The binder covers a patch of a Bacillota tRNA-specific adenosine deaminase where an exposed strand and its adjoining turn lie between two helices, mixing hydrophobic and charged side chains. All structures here are computed, and each change in binding is a model's estimate rather than a measurement.

Target: MNPFMKEALRLAKLSFDEGEVPVGAVVVKDGVVVGRGRNRRENGKNALLHAEISAIDEACKTLGGWRLWQCEMYVTLEPCPMCAGAVINARIKKVTFGAYDKKAGSFGSVVDFNSLPYNHKPEIIGGVDESECAELLSHFFEKLREKQRKNKRRTNAQTAASCKKETH

Starting binder: DEYYENVETVSDLIKVLHKGGIKKIYELFKDKILKEKKEKTDEYEEWNLIIEFNGKIYLVEQVDYFENGKTTRLLSLEYLKKKQ

Predicted starting complex, target first:
Amino acid sequence: MNPFMKEALRLAKLSFDEGEVPVGAVVVKDGVVVGRGRNRRENGKNALLHAEISAIDEACKTLGGWRLWQCEMYVTLEPCPMCAGAVINARIKKVTFGAYDKKAGSFGSVVDFNSLPYNHKPEIIGGVDESECAELLSHFFEKLREKQRKNKRRTNAQTAASCKKETH
Amino acid sequence: DEYYENVETVSDLIKVLHKGGIKKIYELFKDKILKEKKEKTDEYEEWNLIIEFNGKIYLVEQVDYFENGKTTRLLSLEYLKKKQ
Repeated sequence: MNPFMKEALRLAKLSFDEGEVPVGAVVVKDGVVVGRGRNRRENGKNALLHAEISAIDEACKTLGGWRLWQCEMYVTLEPCPMCAGAVINARIKKVTFGAYDKKAGSFGSVVDFNSLPYNHKPEIIGGVDESECAELLSHFFEKLREKQRKNKRRTNAQTAASCKKETH
Repeated sequence: DEYYENVETVSDLIKVLHKGGIKKIYELFKDKILKEKKEKTDEYEEWNLIIEFNGKIYLVEQVDYFENGKTTRLLSLEYLKKKQ
């Protein structure tokens, strides 16, 4: 396993344990992690608290500037439009991601931001340690679906107990 | 040796950490270490230092995953100084 993807997965597992979608990211300069992030959207009550945004924010603070020229990002899930835009704005040199995101992936799945005429184009490598990244996500959503089915059965039982002759 | 004696910027600090690991940071910054923690589990061994460098506070970490490699981190804790 790539050691920086392993770091990103460790962060993703912290989000998993907190009931958050398990995505983790690191920003690396010269072989040193200079920024970390994990998904905290639910607990932080903020749509912007994606792993990538937090990792970029911390890297900028560590390096004392907004340009991450010679930095690479490792992230467990293909960046969404917001995070792909943040990568471009920060001038990040390279993004390595694990799992593809069919719903929001913006470096090849739903759209490829590198096919658009933006003023910066990071190098993109997807599918690195893909199985490990995808399995964590699948496990989380399986647990979420099981919780939802359990709640639906309880609601249906309560409805059935109070009302008969449902319409067709 | 000259490379280790002239640590003036964050970029220099990153290069020292990458080449010499956290042990070299420990040696160079003895008088600037604010906190030290070591932790070992079955999966990894971690060494953490909080240091002062150029008036700012940084977290320096090394995580050894044994056969799965080793990573180092340099992270700003500047928010602690701003909240004072």

Each mutant is built on the best design so far and compared with it. Substitutions are always in the binder.

What does Leu59Phe/Thr72Ile do? Leu59 has no steady target contact, while Thr72, in the binder's fourth strand, forms a backbone hydrogen bond with target Val33.

Result: It is predicted to impair binding greatly. Phe59 makes no steady contact and Ile72 keeps the backbone bond, but binder Thr71 loses its hydrogen bond to target Glu7. The contacts do not reveal which substitution is responsible.

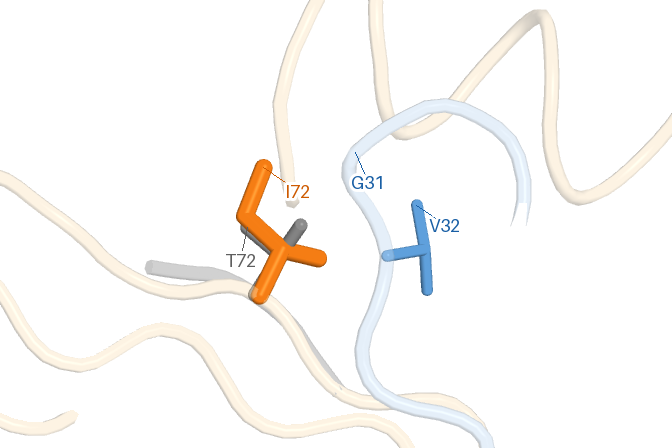
Thr72Ile beside target Gly31 and Val32, with the old side chain gray, the new one orange and target residues blue. These views use one predicted model apiece and draw its polar contacts as dashes; the text counts only contacts that most of the models share.

How does Thr72Tyr/Ser76Thr fare? Ser76, further along the same strand, rests against target Lys61 and Thr62.

Result: The pair is predicted to impair binding. Tyr72 reaches target Val32 and Thr76 keeps serine's contacts, but binder Tyr65 and Thr71 stop packing against target Glu7, which may outweigh the gain.

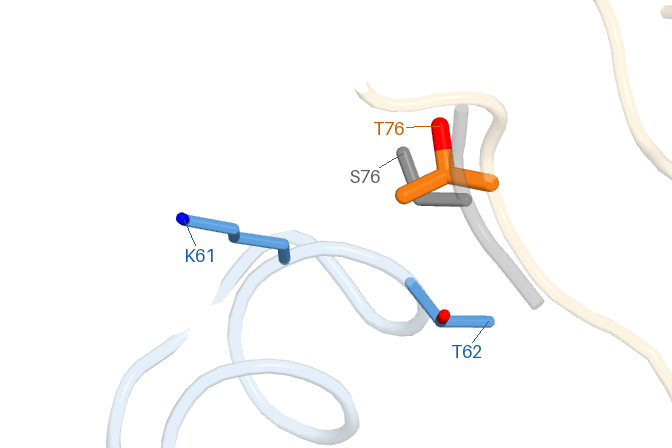
Ser76Thr with target Lys61 and Thr62.

What about Val10Leu/Glu78Asp? Val10, in the binder's first helix, grazes target Thr62 and Leu63, and Glu78 grazes target Lys61.

Result: Predicted binding is essentially unchanged, and the starting design stays. Leu10 packs against Leu63 and Asp78 has no steady contact. Losses elsewhere, including binder Ile14's contact with target Val34, may offset the gain.

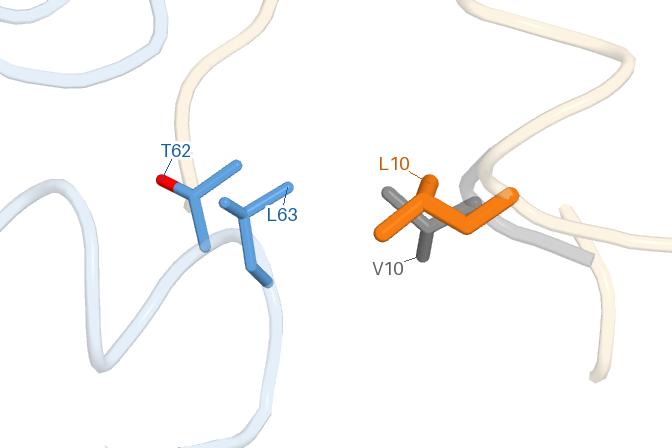
Val10Leu with target Thr62 and Leu63.

How does Glu46Tyr/Tyr65Gln compare? Glu46 only brushes target Arg10, while Tyr65, in the binder's third strand, lies against target Lys6 and Glu7 and hydrogen-bonds to the latter.

Result: Binding is predicted to be severely impaired, and the binder cannot be placed reliably. Glutamine can hydrogen-bond but lacks the broad ring that may support this pose.

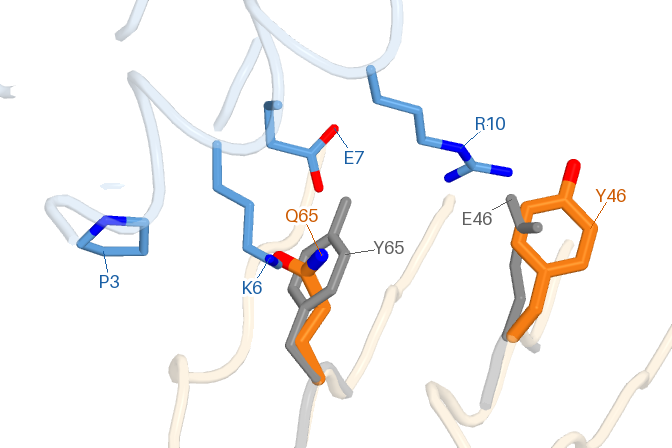
Glu46Tyr/Tyr65Gln overlaid on the starting pose, with target Pro3, Lys6, Glu7 and Arg10.

What follows from Leu75Met/Ser76Asp? Leu75 touches target Val34, Gly35, Arg36 and Glu58, and Ser76 meets the helix at target Lys61 and Thr62.

Result: This mutant is predicted to impair binding sharply. Met75 retains only Glu58, and Asp76 only a backbone hydrogen bond to Thr62. The lost packing is a likely cause.

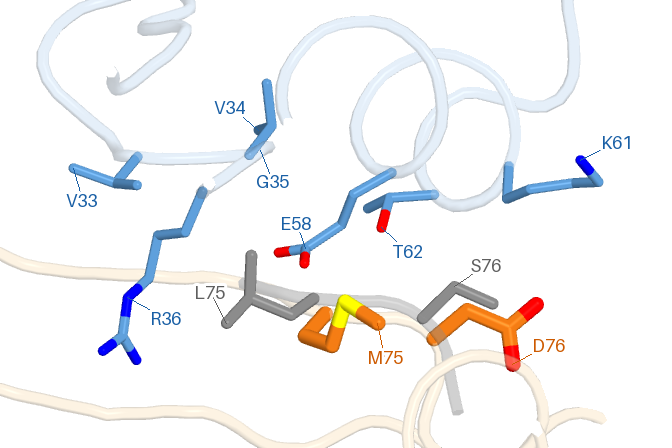
Leu75Met/Ser76Asp with target Val34, Arg36, Glu58, Lys61 and Thr62.

What is the effect of Val10Ala/Ile14Asp? Val10 sits near target Leu63, and Ile14, a helical turn away, packs against target Lys29, Val32 and Val34.

Result: The pair is predicted to impair binding heavily, leaving no dependable pose. Aspartate probably suits the two valines poorly, since burying its charge is costly.

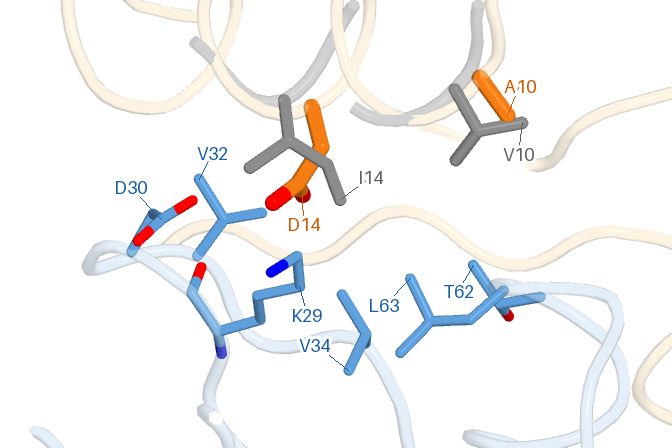
Val10Ala/Ile14Asp overlaid on the starting pose, with target Lys29, Val32, Val34 and Leu63.

And Ile14Asp/Arg73Leu? Alongside Ile14's hydrophobic contacts, binder Arg73 touches target Val33 and forms a salt bridge with Glu7, though it lies near the positive Arg10 and Arg36.

Result: Again binding is predicted to be greatly impaired, with the placement uncertain. Suspicion falls on the recurring Asp14, although losing the salt bridge may also matter.

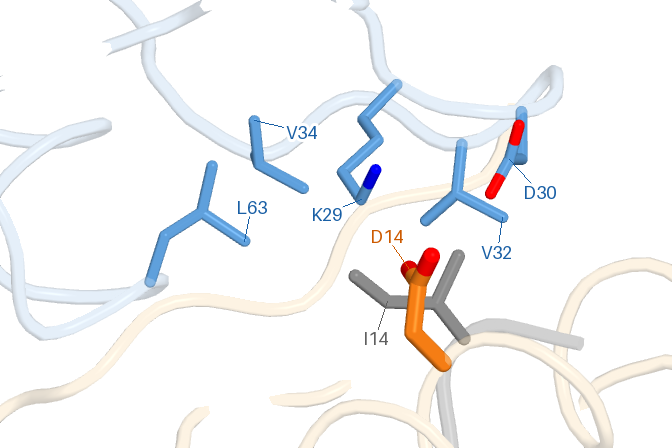
Ile14Asp overlaid on the starting pose, with target Lys29, Val32 and Val34.

What happens with Tyr65Gln/Asn68Thr? Tyr65 covers target Lys6 and Glu7, while Asn68, in a binder loop, skims Pro3 and Lys6.

Result: The mutant is predicted to impair binding severely, and no trustworthy pose emerges. Both mutants carrying Gln65 behave alike, suggesting that the starting pose needs the tyrosine.

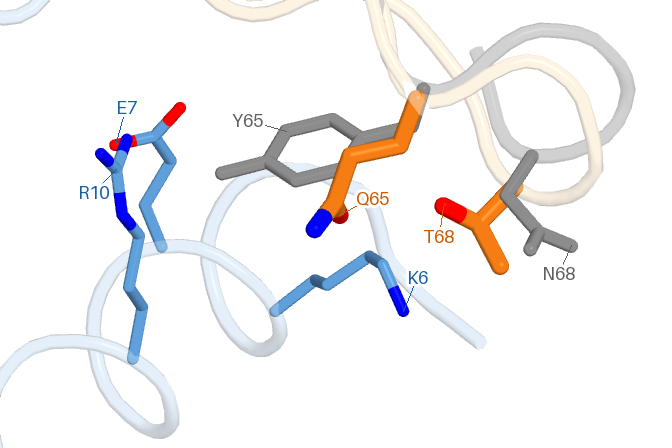
Tyr65Gln/Asn68Thr overlaid on the starting pose, with target Lys6, Glu7 and Arg10.

Where does Leu74Glu/Leu75Ile lead? Leu74 pairs its backbone with target Val33 and touches Thr62, and Leu75 lies over target Val34 to Arg36 and Glu58.

Result: Binding is predicted to be strongly impaired, with no reliable arrangement. A new charge and altered branching may disrupt the close fit between the strands.

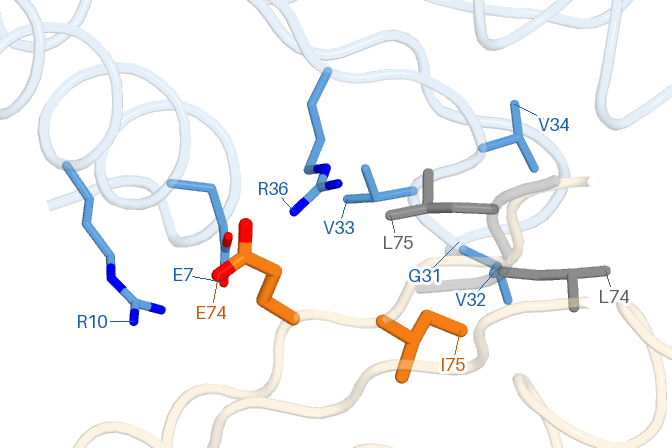
Leu74Glu/Leu75Ile overlaid on the starting pose, with target Val32, Val33, Val34 and Arg36.

How does Thr71Trp/Thr72Trp fare? Thr71 packs against target Pro3, Phe4 and Glu7 and hydrogen-bonds to Glu7, while Thr72 pairs with Val33.

Result: It is predicted to impair binding substantially. Trp72 adds contact with target Val32, but Trp71 touches only Glu7, and binder Tyr65 loses Lys6 and Glu7. The two large rings may crowd this end of the interface.

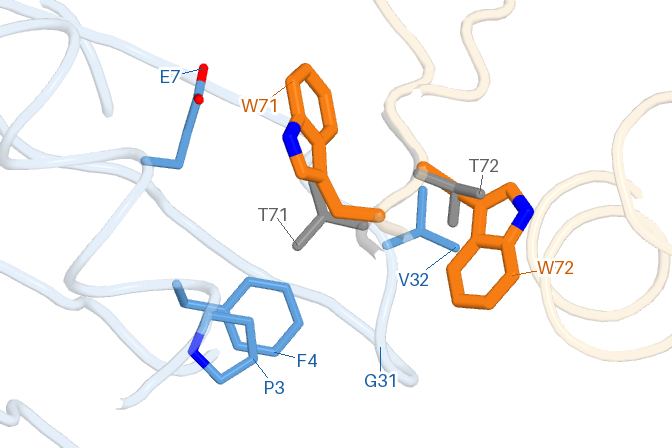
Thr71Trp/Thr72Trp with target Pro3, Phe4, Glu7 and Val32.

What does Glu61Trp/Thr71Met do? Glu61, in the binder's third strand, forms a salt bridge with target Arg36, and Thr71 sits against Pro3, Phe4 and Glu7.

Result: The pair is predicted to improve binding greatly and becomes the best design so far. Trp61 packs against Arg36, while Met71 has no steady contact. The pose shifts: binder Thr72 gives up its bond to target Val33 for contact with Pro3, Leu74 reaches Phe4, Val10 settles against Leu63, and Tyr65 leaves Glu7. An aromatic face suits arginine's flat charged group, and releasing Thr71 may let the strand slide, but neither substitution can be credited alone.

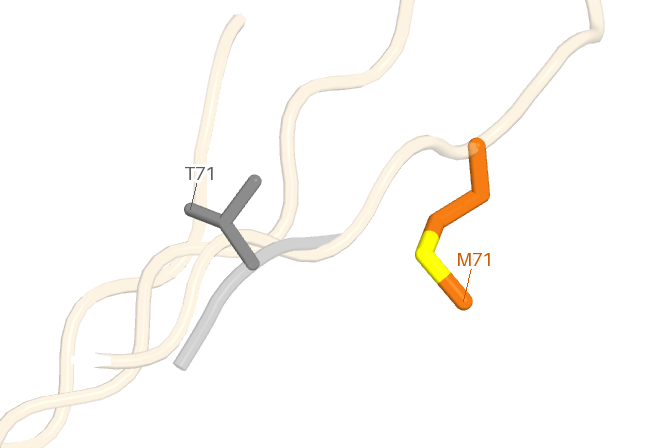
Thr71Met with the old binder overlaid on the new pose, and no target residue near enough to draw.

On this new background, what about Val10Leu/Ile14Gln? Val10 now touches target Leu63, and Ile14 touches Lys29 and Val32.

Result: Binding is predicted to be greatly impaired. Leu10 adds target Thr62, and Gln14 keeps Val32 and hydrogen-bonds to Lys29's backbone. Since Leu10 was tolerated in the earlier pose, the polar Gln14 is the likelier cause.

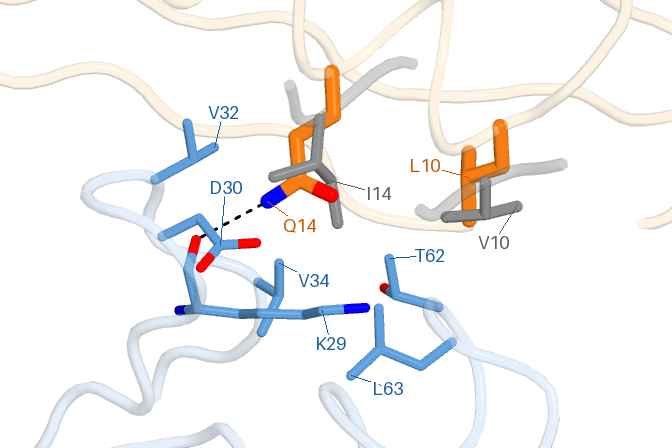
Val10Leu/Ile14Gln with target Lys29, Val32, Thr62 and Leu63.

How does Ser11Thr/Ile14Thr compare? Ser11 lightly touches target Lys29, beside Ile14 on Lys29 and Val32.

Result: This mutant is predicted to impair binding. Thr11 packs against Lys29, while Thr14 trades its packing for a hydrogen bond to target Asp30. That bond apparently cannot replace hydrophobic cover.

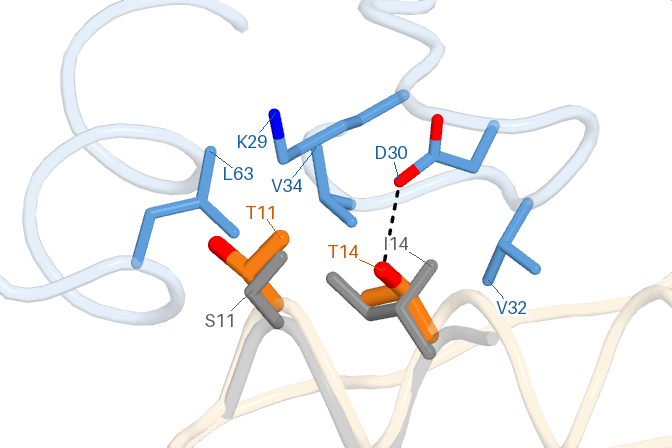
Ser11Thr/Ile14Thr with target Lys29, Asp30 and Val32.

What comes of Ser11Ala/Leu77Gly? Ser11 is at the rim near target Lys29, and in the shifted pose Leu77 pairs its backbone with target Val33 and packs against Thr62.

Result: The pair is predicted to impair binding. Ala11 has no steady contact, and Gly77 keeps the backbone bond but loses Thr62. Glycine probably leaves a gap and loosens the strand.

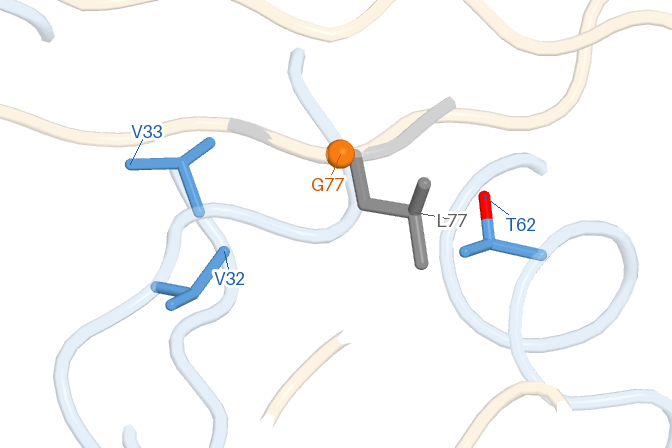
Leu77Gly with target Val32, Val33 and Thr62.

What is the effect of Glu78Lys/Tyr79Phe? Glu78 now lies against the like-charged target Glu58, while Tyr79 packs against Lys61 and Thr62 and hydrogen-bonds to Thr62 through the backbone.

Result: It is predicted to improve binding and is kept. Lys78 forms a salt bridge with Glu58, Phe79 preserves tyrosine's contacts, and binder Leu74 gains target Val33. Turning repulsion into attraction is the likely reason, though the substitutions are not tested separately.

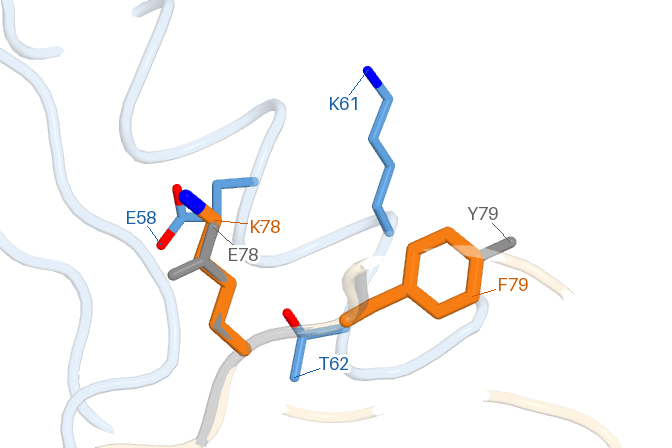
Glu78Lys/Tyr79Phe with target Glu58, Lys61 and Thr62.

The best design overall carries Glu61Trp/Thr71Met/Glu78Lys/Tyr79Phe. Its interface is modelled confidently, and it is predicted to bind far better than the starting design.

Final binder: DEYYENVETVSDLIKVLHKGGIKKIYELFKDKILKEKKEKTDEYEEWNLIIEFNGKIYLVWQVDYFENGKMTRLLSLKFLKKKQ

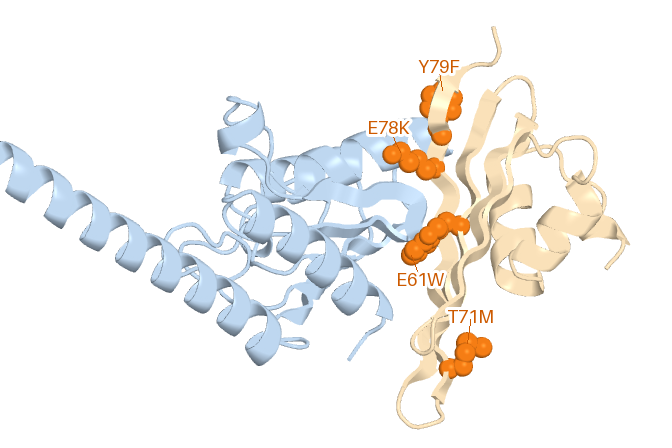
The final complex, with the target pale blue, the binder pale orange and side chains that differ from the start as orange spheres.

For this target, the predictions favor a binder strand paired with target Val33 through the backbones of Leu75 and Leu77. Hydrophobic side chains line it: binder Leu74 on target Phe4, Leu75 on Val32, Leu77 on Thr62, and Phe79 on Lys61 and Thr62. Binder Ser76 adds a hydrogen bond to target Arg36. The binder's helix supplies more nonpolar cover, with Val10 on target Leu63 and Ile14 and Leu17 on Val32, while His18 hydrogen-bonds to the backbone of target Asp30.

At the charged edge, the predictions favor an aromatic ring at binder position 61 against target Arg36 and a positive side chain at 78 facing target Glu58. They disfavor polar or charged residues at binder position 14, glycine at 77 and, in the starting pose, glutamine at 65 or paired tryptophans at 71 and 72. Because every substitution comes with a partner, these preferences remain inferences.